The starting design was a 122-residue nanobody set against a cysteine proteinase inhibitor from a flowering plant (Pentapetalae). Its CDR3 lay across a target helix and the neighbouring strands, while CDR1, CDR2 and the framework gathered around a target tryptophan. All structures and binding effects here were computed, and would need experiments to confirm them.

Target sequence: MATLGGATPSSQNSTEIDSLARFAVEEHNKKENALLEFAKVVKAKEQVVAGTMHHLTVEVIDAGAKKLYEAKVWVKPWLNFKELQEFKPAGDSA

Starting nanobody: QVQLQESGGGLVQAGGSLRLSCAAAGRTSSLRFMGWFRQAPGKEREFVGTMDLRAGATYYADSVKGRFIISRDNAKNTVYLQMNSLKPEDTAVYYCAAHSSTVGNFLEYAYWGQGTQVTVSS

Folding the sequences together gives this model.
């Protein structure tokens, strides 16, 4: 019980997970001057760190087209803290 | 529904120690965090510390690090706050808080106990 593990399927309800995904899309849009529109969460995992790292697969609308992105959102509920750590196209193979 | 009951508050001299307890009852299996906030007269309620009940990890406010220790007894659904090296500035009503979400803000979504007074005299 005391050890940290890898990412596991999220235990949170869909409303809470949607709120994190919307936050991620909004933060990305601000940072990149982008106009992505949140559509839905496709997959959600969470990982115990100093707080919780949420790993989300998010579907967005980009200029009318559906696209998938991977987002990492770090949350510390006791501090009312959340931060977008990563936002990148899904399947981005470098 | 979760009910929280604090105990262990009281009067103690500066430099002394107290241990607070918070027993959880009801639908406790969904709880993810249990921890402590405190409120001194005329001040906003402030975070003291919390435990991630799944991972066992603990997190503390800077003002109490090294002096306060959170522990638990899983068999009794109880968390403890061991307060050492107490200072007059630690005088406050201490509230137990429990929270089921890794997403939501504690202050908006936590279950709260009734509070227990801790008074530290100089």

Numbering runs sequentially along each chain, not by an antibody scheme. Swapped residues are always the binder's, and their contact partners the target's.

The binder's Phe33, Phe47, Thr50, Tyr59 and Phe106 surrounded the target's Trp78, and its Arg32 and Arg54 formed salt bridges with Glu46. This design was the first template, meaning the best so far, from which each variant was made and against which it was judged.

The first variant combined Leu53Phe, Tyr59Leu and Gly104Lys. In CDR2, Leu53 had no steady contact, while Tyr59 hydrogen-bonded to the backbone of Val49 and Gly51 and rested against Ala50 and Trp78. Gly104, in CDR3, grazed Glu16 and Pro77. The variant ranked far worse and could not be placed reliably. Leucine lacks tyrosine's hydroxyl, though either added bulky residue could also have been responsible.

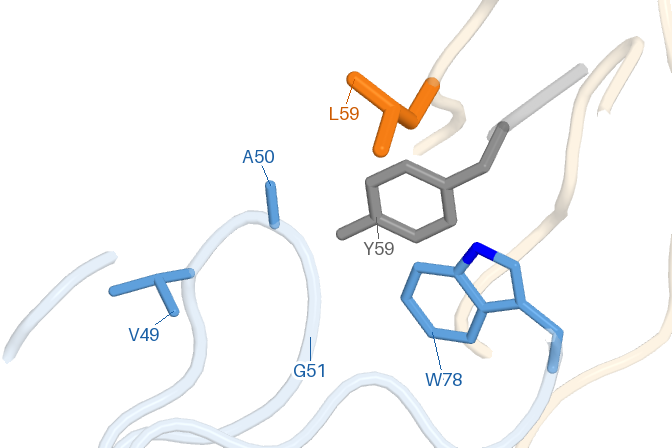
Tyr59Leu beside the target's Val49, Ala50, Gly51 and Trp78, with the old side chain gray, the new one orange and target residues blue. Dashes in these pictures mark polar contacts in a single prediction; the text counts only contacts that most of the models share.

Arg54Trp, Tyr59Asn and Thr102Asp came next. Besides its salt bridge, Arg54 hydrogen-bonded to Thr8; Tyr59 held the Val49 loop; and CDR3's Thr102 bonded to Gln12, Glu46 and His54. Predicted binding was weaker, with no dependable pose. Removing a positive charge and adding a negative one near the target's Glu46 may have contributed.

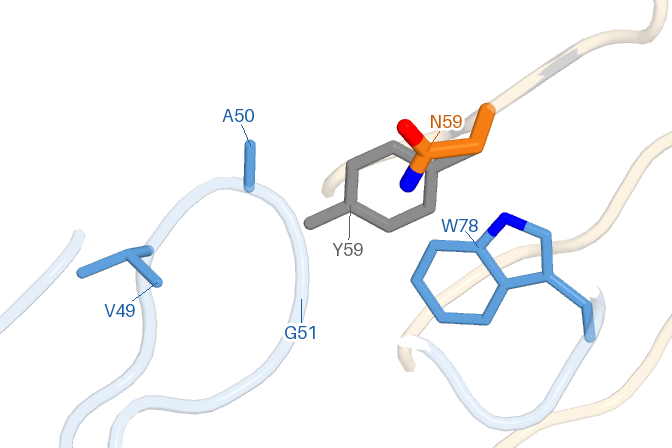
Tyr59Asn, with the variant laid onto the earlier design's pose, near the target's Val49, Ala50, Gly51 and Trp78.

Arg54Asp, Ala55Asn and Tyr59Met replaced the same arginine and tyrosine, along with an alanine that leaned on Val48. This variant ranked worse, and its position was uncertain. Aspartate would be expected to repel Glu46, but the swaps were not separated.

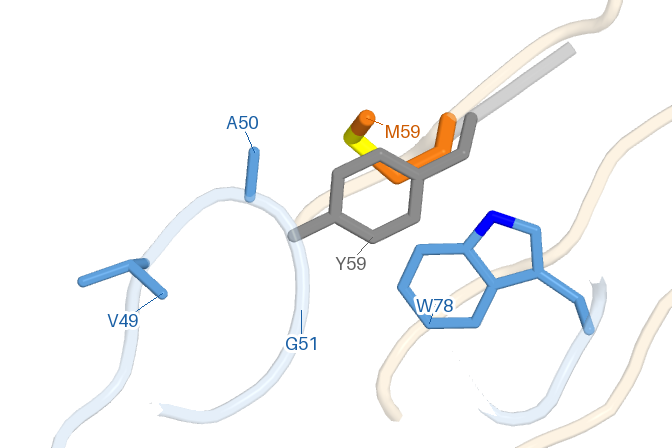
Tyr59Met with the target's Val49, Ala50, Gly51 and Trp78.

His99Gln, Val103Ile and Tyr109Asn all fell in CDR3. His99 skimmed Pro77, Val103 sat against Gln12, Glu16 and Leu20, and Tyr109 had no lasting contact. The variant ranked far better and became the template. Ile103 kept valine's partners and also reached Ile17 and His54, while Gln99 and Asn109 only brushed the target. The binder's Phe33 gained contact with Pro77. Fuller packing against the helix was a plausible cause, though the credit belonged to the trio.

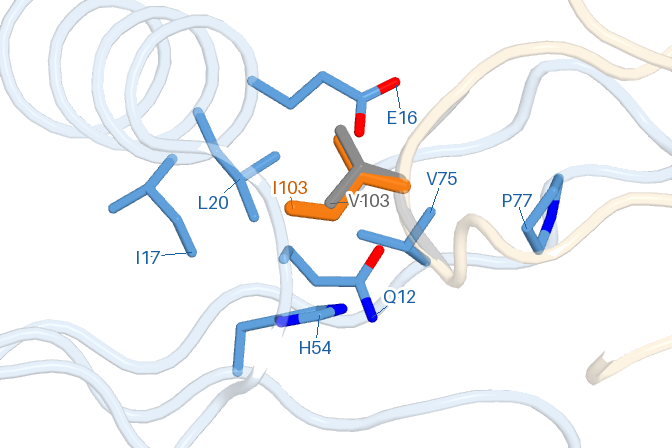
Val103Ile among the target's Gln12, Glu16, Ile17, Leu20 and His54.

Asp52Lys, Ala55Lys and Ile103Val changed two CDR2 residues near Val48, the aspartate only just touching it, and shortened the isoleucine against the helix. Binding was predicted to be much weaker, and no clear pose emerged. Valine had been tolerated in the starting design, so long, charged lysines beside hydrophobic Val48 probably added to the loss.

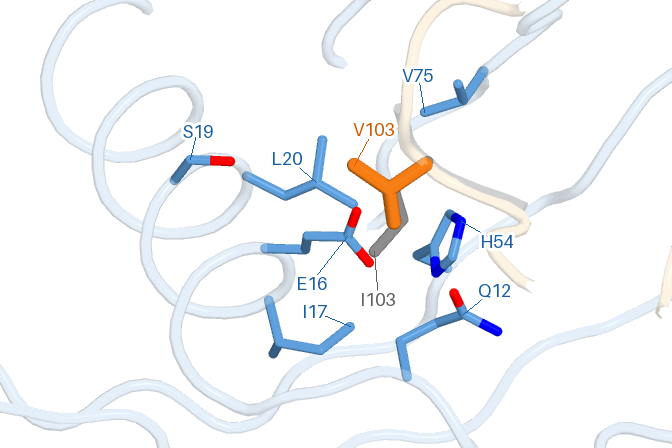
Ile103Val with the target's Gln12, Glu16, Ile17, Leu20 and His54.

Ser100His, Ser101Asn and Phe106Leu were tried together in CDR3. Ser100 grazed Gln12, Ser101 hydrogen-bonded to Gln12 and Glu16, and Phe106 covered Pro77 and Trp78. The result ranked far worse. His100 added nothing, Asn101 bonded only to Glu16, and Leu106 kept a backbone bond to Pro77 but no longer packed against it. The binder's Thr102 also lost its backbone bond to His54, suggesting a shifted loop.

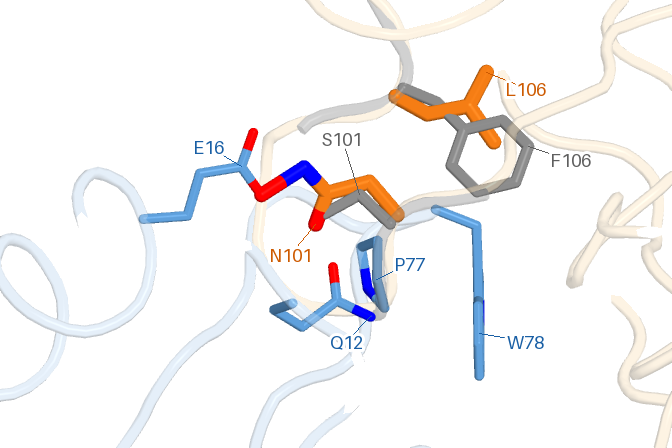
Ser101Asn and Phe106Leu with the target's Gln12, Glu16, Pro77 and Trp78.

Ile103Leu, alone, altered the side chain nestled among Gln12, Glu16, Ile17, Leu20 and His54. It was predicted to bind much more weakly. Leucine lost Gln12 and Leu20, and the backbone bond from the binder's Thr102 to His54 disappeared. Since the two residues are isomers, shape seemed to matter here, with branching close to the backbone fitting better.

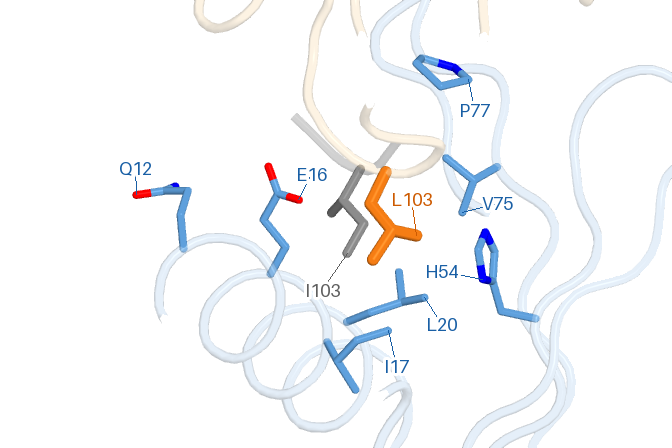
Ile103Leu among the target's Gln12, Glu16, Ile17, Leu20 and His54.

Phe33Tyr added a hydroxyl to the CDR1 ring lying against Pro77 and Trp78. The variant ranked better and took over as the template. Tyr33 preserved both contacts and hydrogen-bonded to Thr52, so the gain likely came from reaching a polar partner without sacrificing packing.

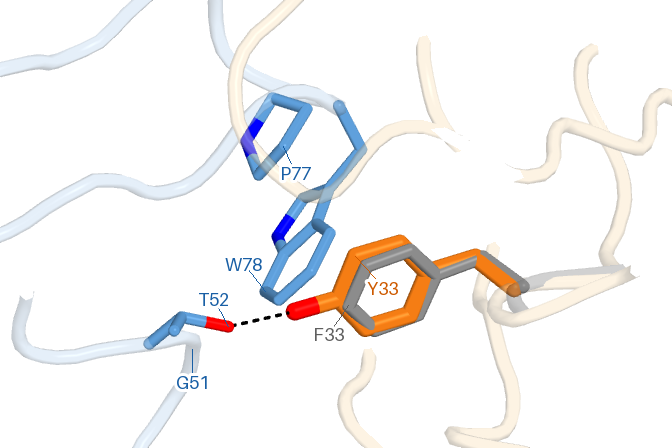
Phe33Tyr beside the target's Thr52, Pro77 and Trp78.

Gly56Ser in CDR2 and Leu107Glu in CDR3 changed residues with no steady hold on the target. Predicted binding tightened, and both were carried forward. Neither new residue made a steady contact either, so the contacts left this improvement unexplained.

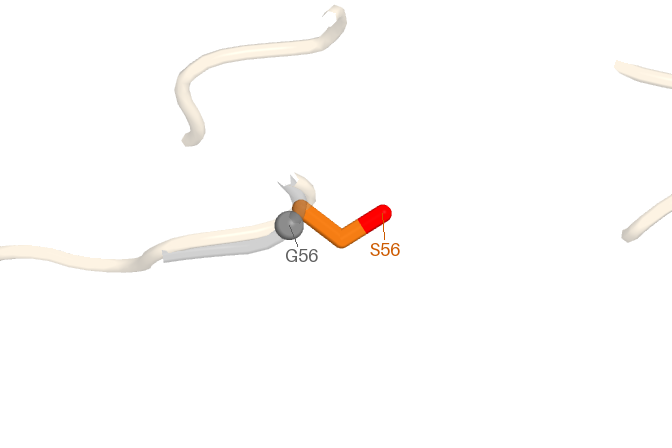
Gly56Ser, with no target residue close enough to be drawn.

Ser101His, Thr102Phe and Ile103Tyr put rings into the middle of CDR3. In this template Ser101 bonded to Glu16, Thr102 to Gln12, Glu46 and His54, and Ile103 lay along the helix. The variant ranked far worse. His101 and Phe102 merely grazed Glu16. Tyr103 reached Val75 and Pro77 and bonded to His54, and the binder's Phe106 and Glu107 gained bonds to Asn80, but these apparently could not replace the lost polar network.

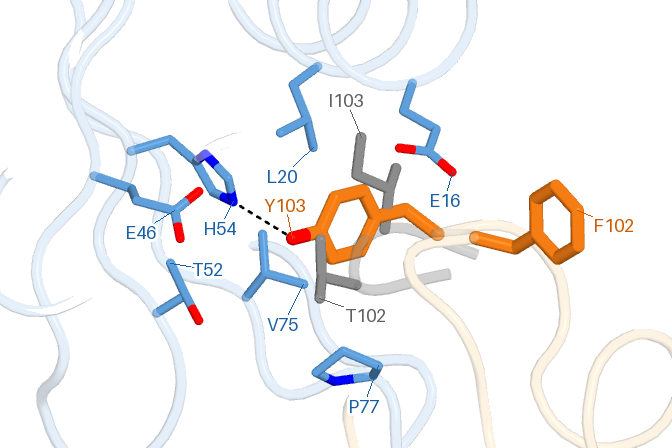
Ile103Tyr and Thr102Phe near the target's Glu16, Leu20, Glu46, His54, Val75 and Pro77.

Tyr59Pro, Thr102Leu and Phe106Tyr involved the binder's contacts with the Val49 loop, Glu46 and Trp78. Much weaker binding was predicted. Pro59 retained only Trp78, and Leu102 lay against Glu46 without bonding to it and lost the backbone bond to His54. Tyr106 packed as phenylalanine had, making the missing hydrogen bonds the likelier explanation.

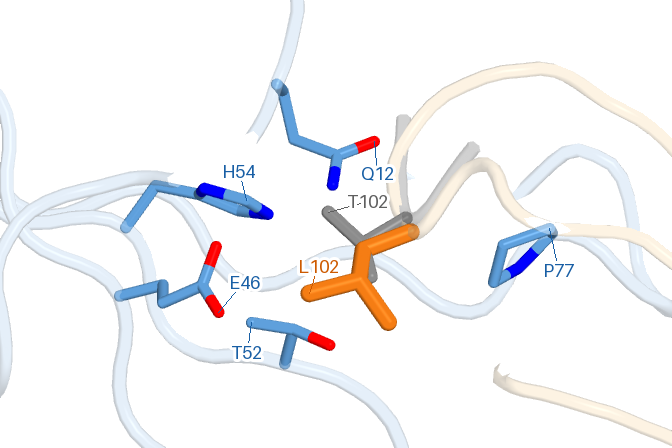
Thr102Leu with the target's Gln12, Glu46, Thr52 and His54.

Ser101Pro replaced only the serine bonded to Glu16. It ranked far worse, without a trustworthy pose. Proline cannot donate a hydrogen bond and restricts the backbone, either of which could have unseated CDR3.

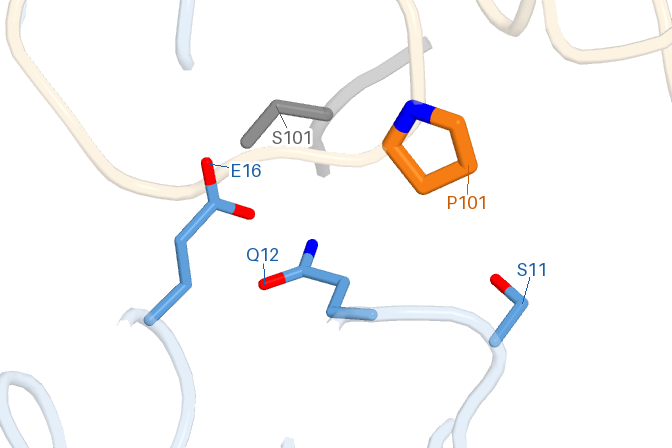
Ser101Pro near the target's Ser11, Gln12 and Glu16.

In the variant carrying Thr50Asn, Ala57Ser and Ser101Asn, the old residues had respectively touched Trp78, brushed Leu4 and bonded to Glu16. The ranking was far worse. Asn50 and Asn101 kept those partners, while Ser57 drifted from Leu4 and the binder's Ala55 left Val48. Such modest changes did not readily explain so large a drop.

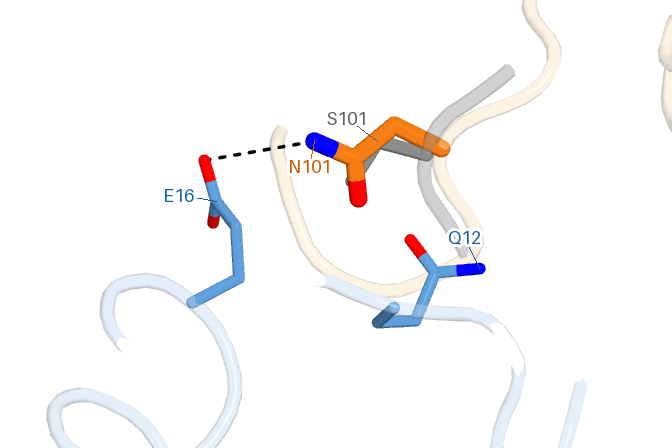
Ser101Asn beside the target's Gln12 and Glu16.

Ala55Trp enlarged the small CDR2 residue resting on Val48. This variant was predicted to bind more weakly. Tryptophan still touched Val48, but the binder's Arg54 lost its salt bridge to Glu46, perhaps displaced by its bulky neighbour.

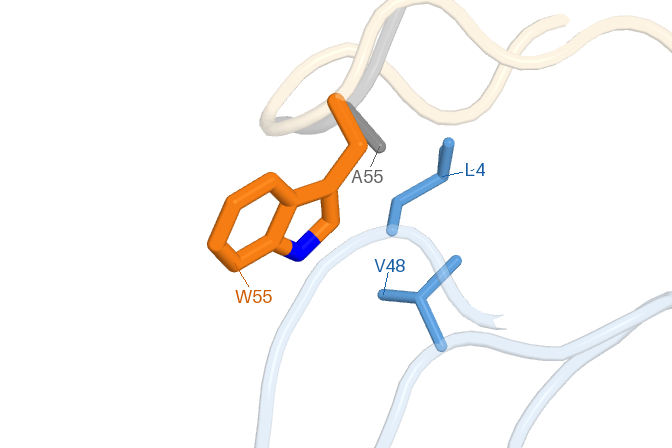
Ala55Trp with the target's Leu4 and Val48.

Thr50Asn returned with Ile103Arg and Gly104Arg, changing a Trp78 contact, the helix contact and the glycine close to Glu16 and Pro77. The combination ranked far worse and had no settled placement. Although Glu16 offered an opposite charge, two arginines were probably too large and polar for this partly hydrophobic patch.

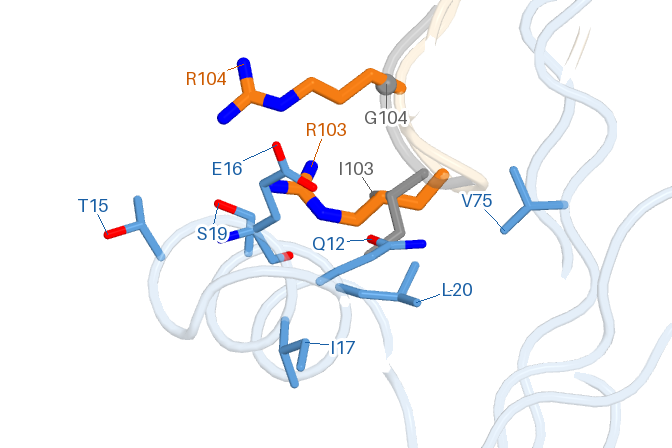
Ile103Arg and Gly104Arg near the target's Gln12, Glu16, Ile17, Leu20 and Val75.

Ser101Asp put an acid in place of the hydroxyl bonded to Glu16. Predicted binding became far weaker. Asp101 only skimmed Gln12 and Glu16, and the binder's Thr102 lost its bonds to Glu46 and His54. Repulsion from Glu16 may have pushed the loop out of position.

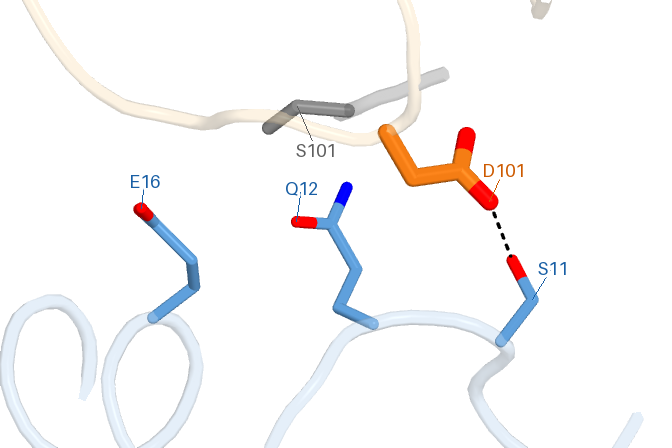
Ser101Asp near the target's Ser11, Gln12 and Glu16.

Arg32Asn removed CDR1's salt bridge with Glu46. The variant ranked better and became the template. Asn32 just brushed Gln12, but the binder's Arg54 now lay against Val48 and hydrogen-bonded to Thr52 and the Gly51 backbone. The binder's Phe37 and Ala55 lost touch with Trp78 and Val48, respectively. The two arginines may have competed around Glu46, with one settling better alone.

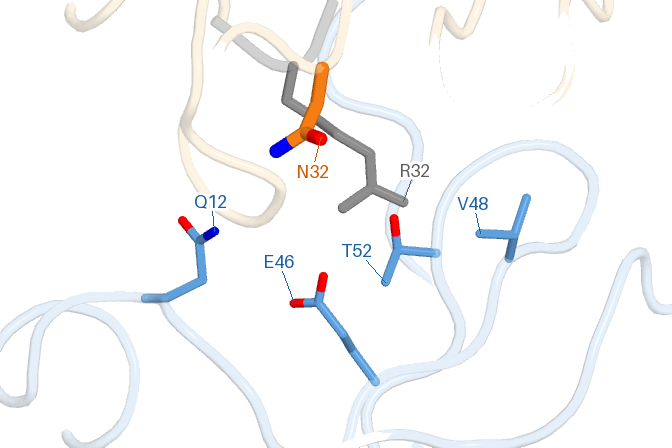
Arg32Asn with the target's Gln12, Glu46, Val48 and Thr52.

Ser101Met exchanged the serine bonded to Glu16 for a longer, nonpolar residue. It ranked far worse. Methionine touched Glu16 without a hydrogen bond, and the binder's Thr102 stopped packing against Gln12, though its Phe106 regained a backbone bond to Pro77. Together with the other swaps here, this suggested a need for both small size and a hydrogen-bond donor.

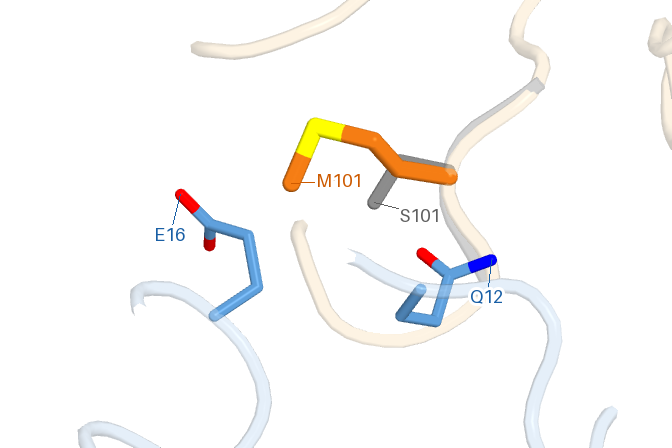
Ser101Met beside the target's Gln12 and Glu16.

Tyr59Val and Phe106Tyr altered two rings flanking Trp78, the first also holding Val49 and Ala50, the second Pro77. Weaker binding was predicted. Tyr106 kept its contacts and the binder's Phe37 returned to Trp78, but Val59 touched only Trp78 and the binder's Arg54 lost its bond to Gly51. A loosened grip on that target loop was the likely cost.

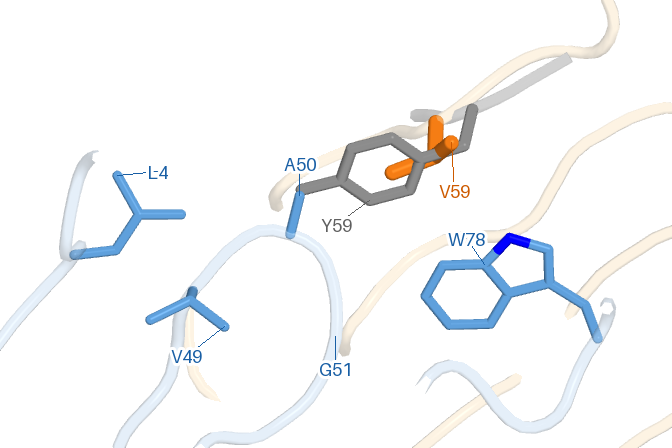
Tyr59Val with the target's Val49, Ala50, Gly51 and Trp78.

The best design overall was the template carrying Arg32Asn, Phe33Tyr, Gly56Ser, His99Gln, Val103Ile, Leu107Glu and Tyr109Asn. It ranked far better than the start, and its interface was predicted with confidence.

Final nanobody: QVQLQESGGGLVQAGGSLRLSCAAAGRTSSLNYMGWFRQAPGKEREFVGTMDLRASATYYADSVKGRFIISRDNAKNTVYLQMNSLKPEDTAVYYCAAQSSTIGNFEENAYWGQGTQVTVSS

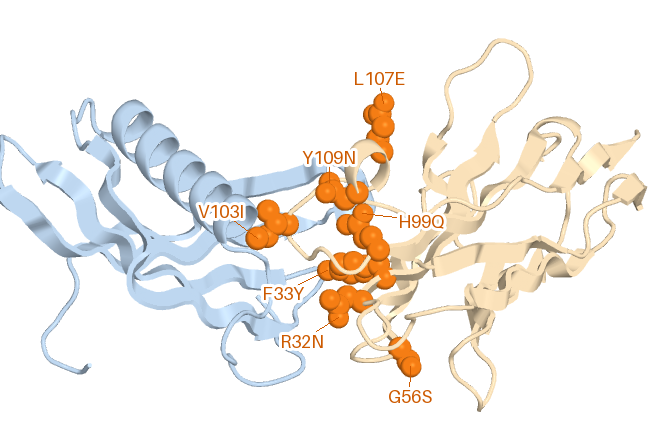
The whole final complex, with the target pale blue, the binder pale orange and side chains that differ from the start as orange spheres.

The predictions favored a binder that enclosed the target's Trp78 with Tyr33, Phe47, Thr50, Tyr59 and Phe106, using the tyrosine hydroxyls to reach Thr52 and the Val49 backbone. Every variant replacing Tyr59 ranked worse, although each carried other swaps. In CDR3 they favored small hydroxyl side chains, Ser101 for the target's Glu16 and Thr102 for its Gln12 and Glu46, followed by branched, hydrophobic Ile103 against Ile17, Leu20 and His54. The binder's Asn105 held Asn80, though it was never varied. For the target's Glu46, Arg54 alone was preferred to a pair of arginines. The modelled results argued against acid, proline or larger side chains at binder position 101, leucine at 103 and bulk at 55, and, less directly, against large residues at 102 and long cationic ones at 103 and 104.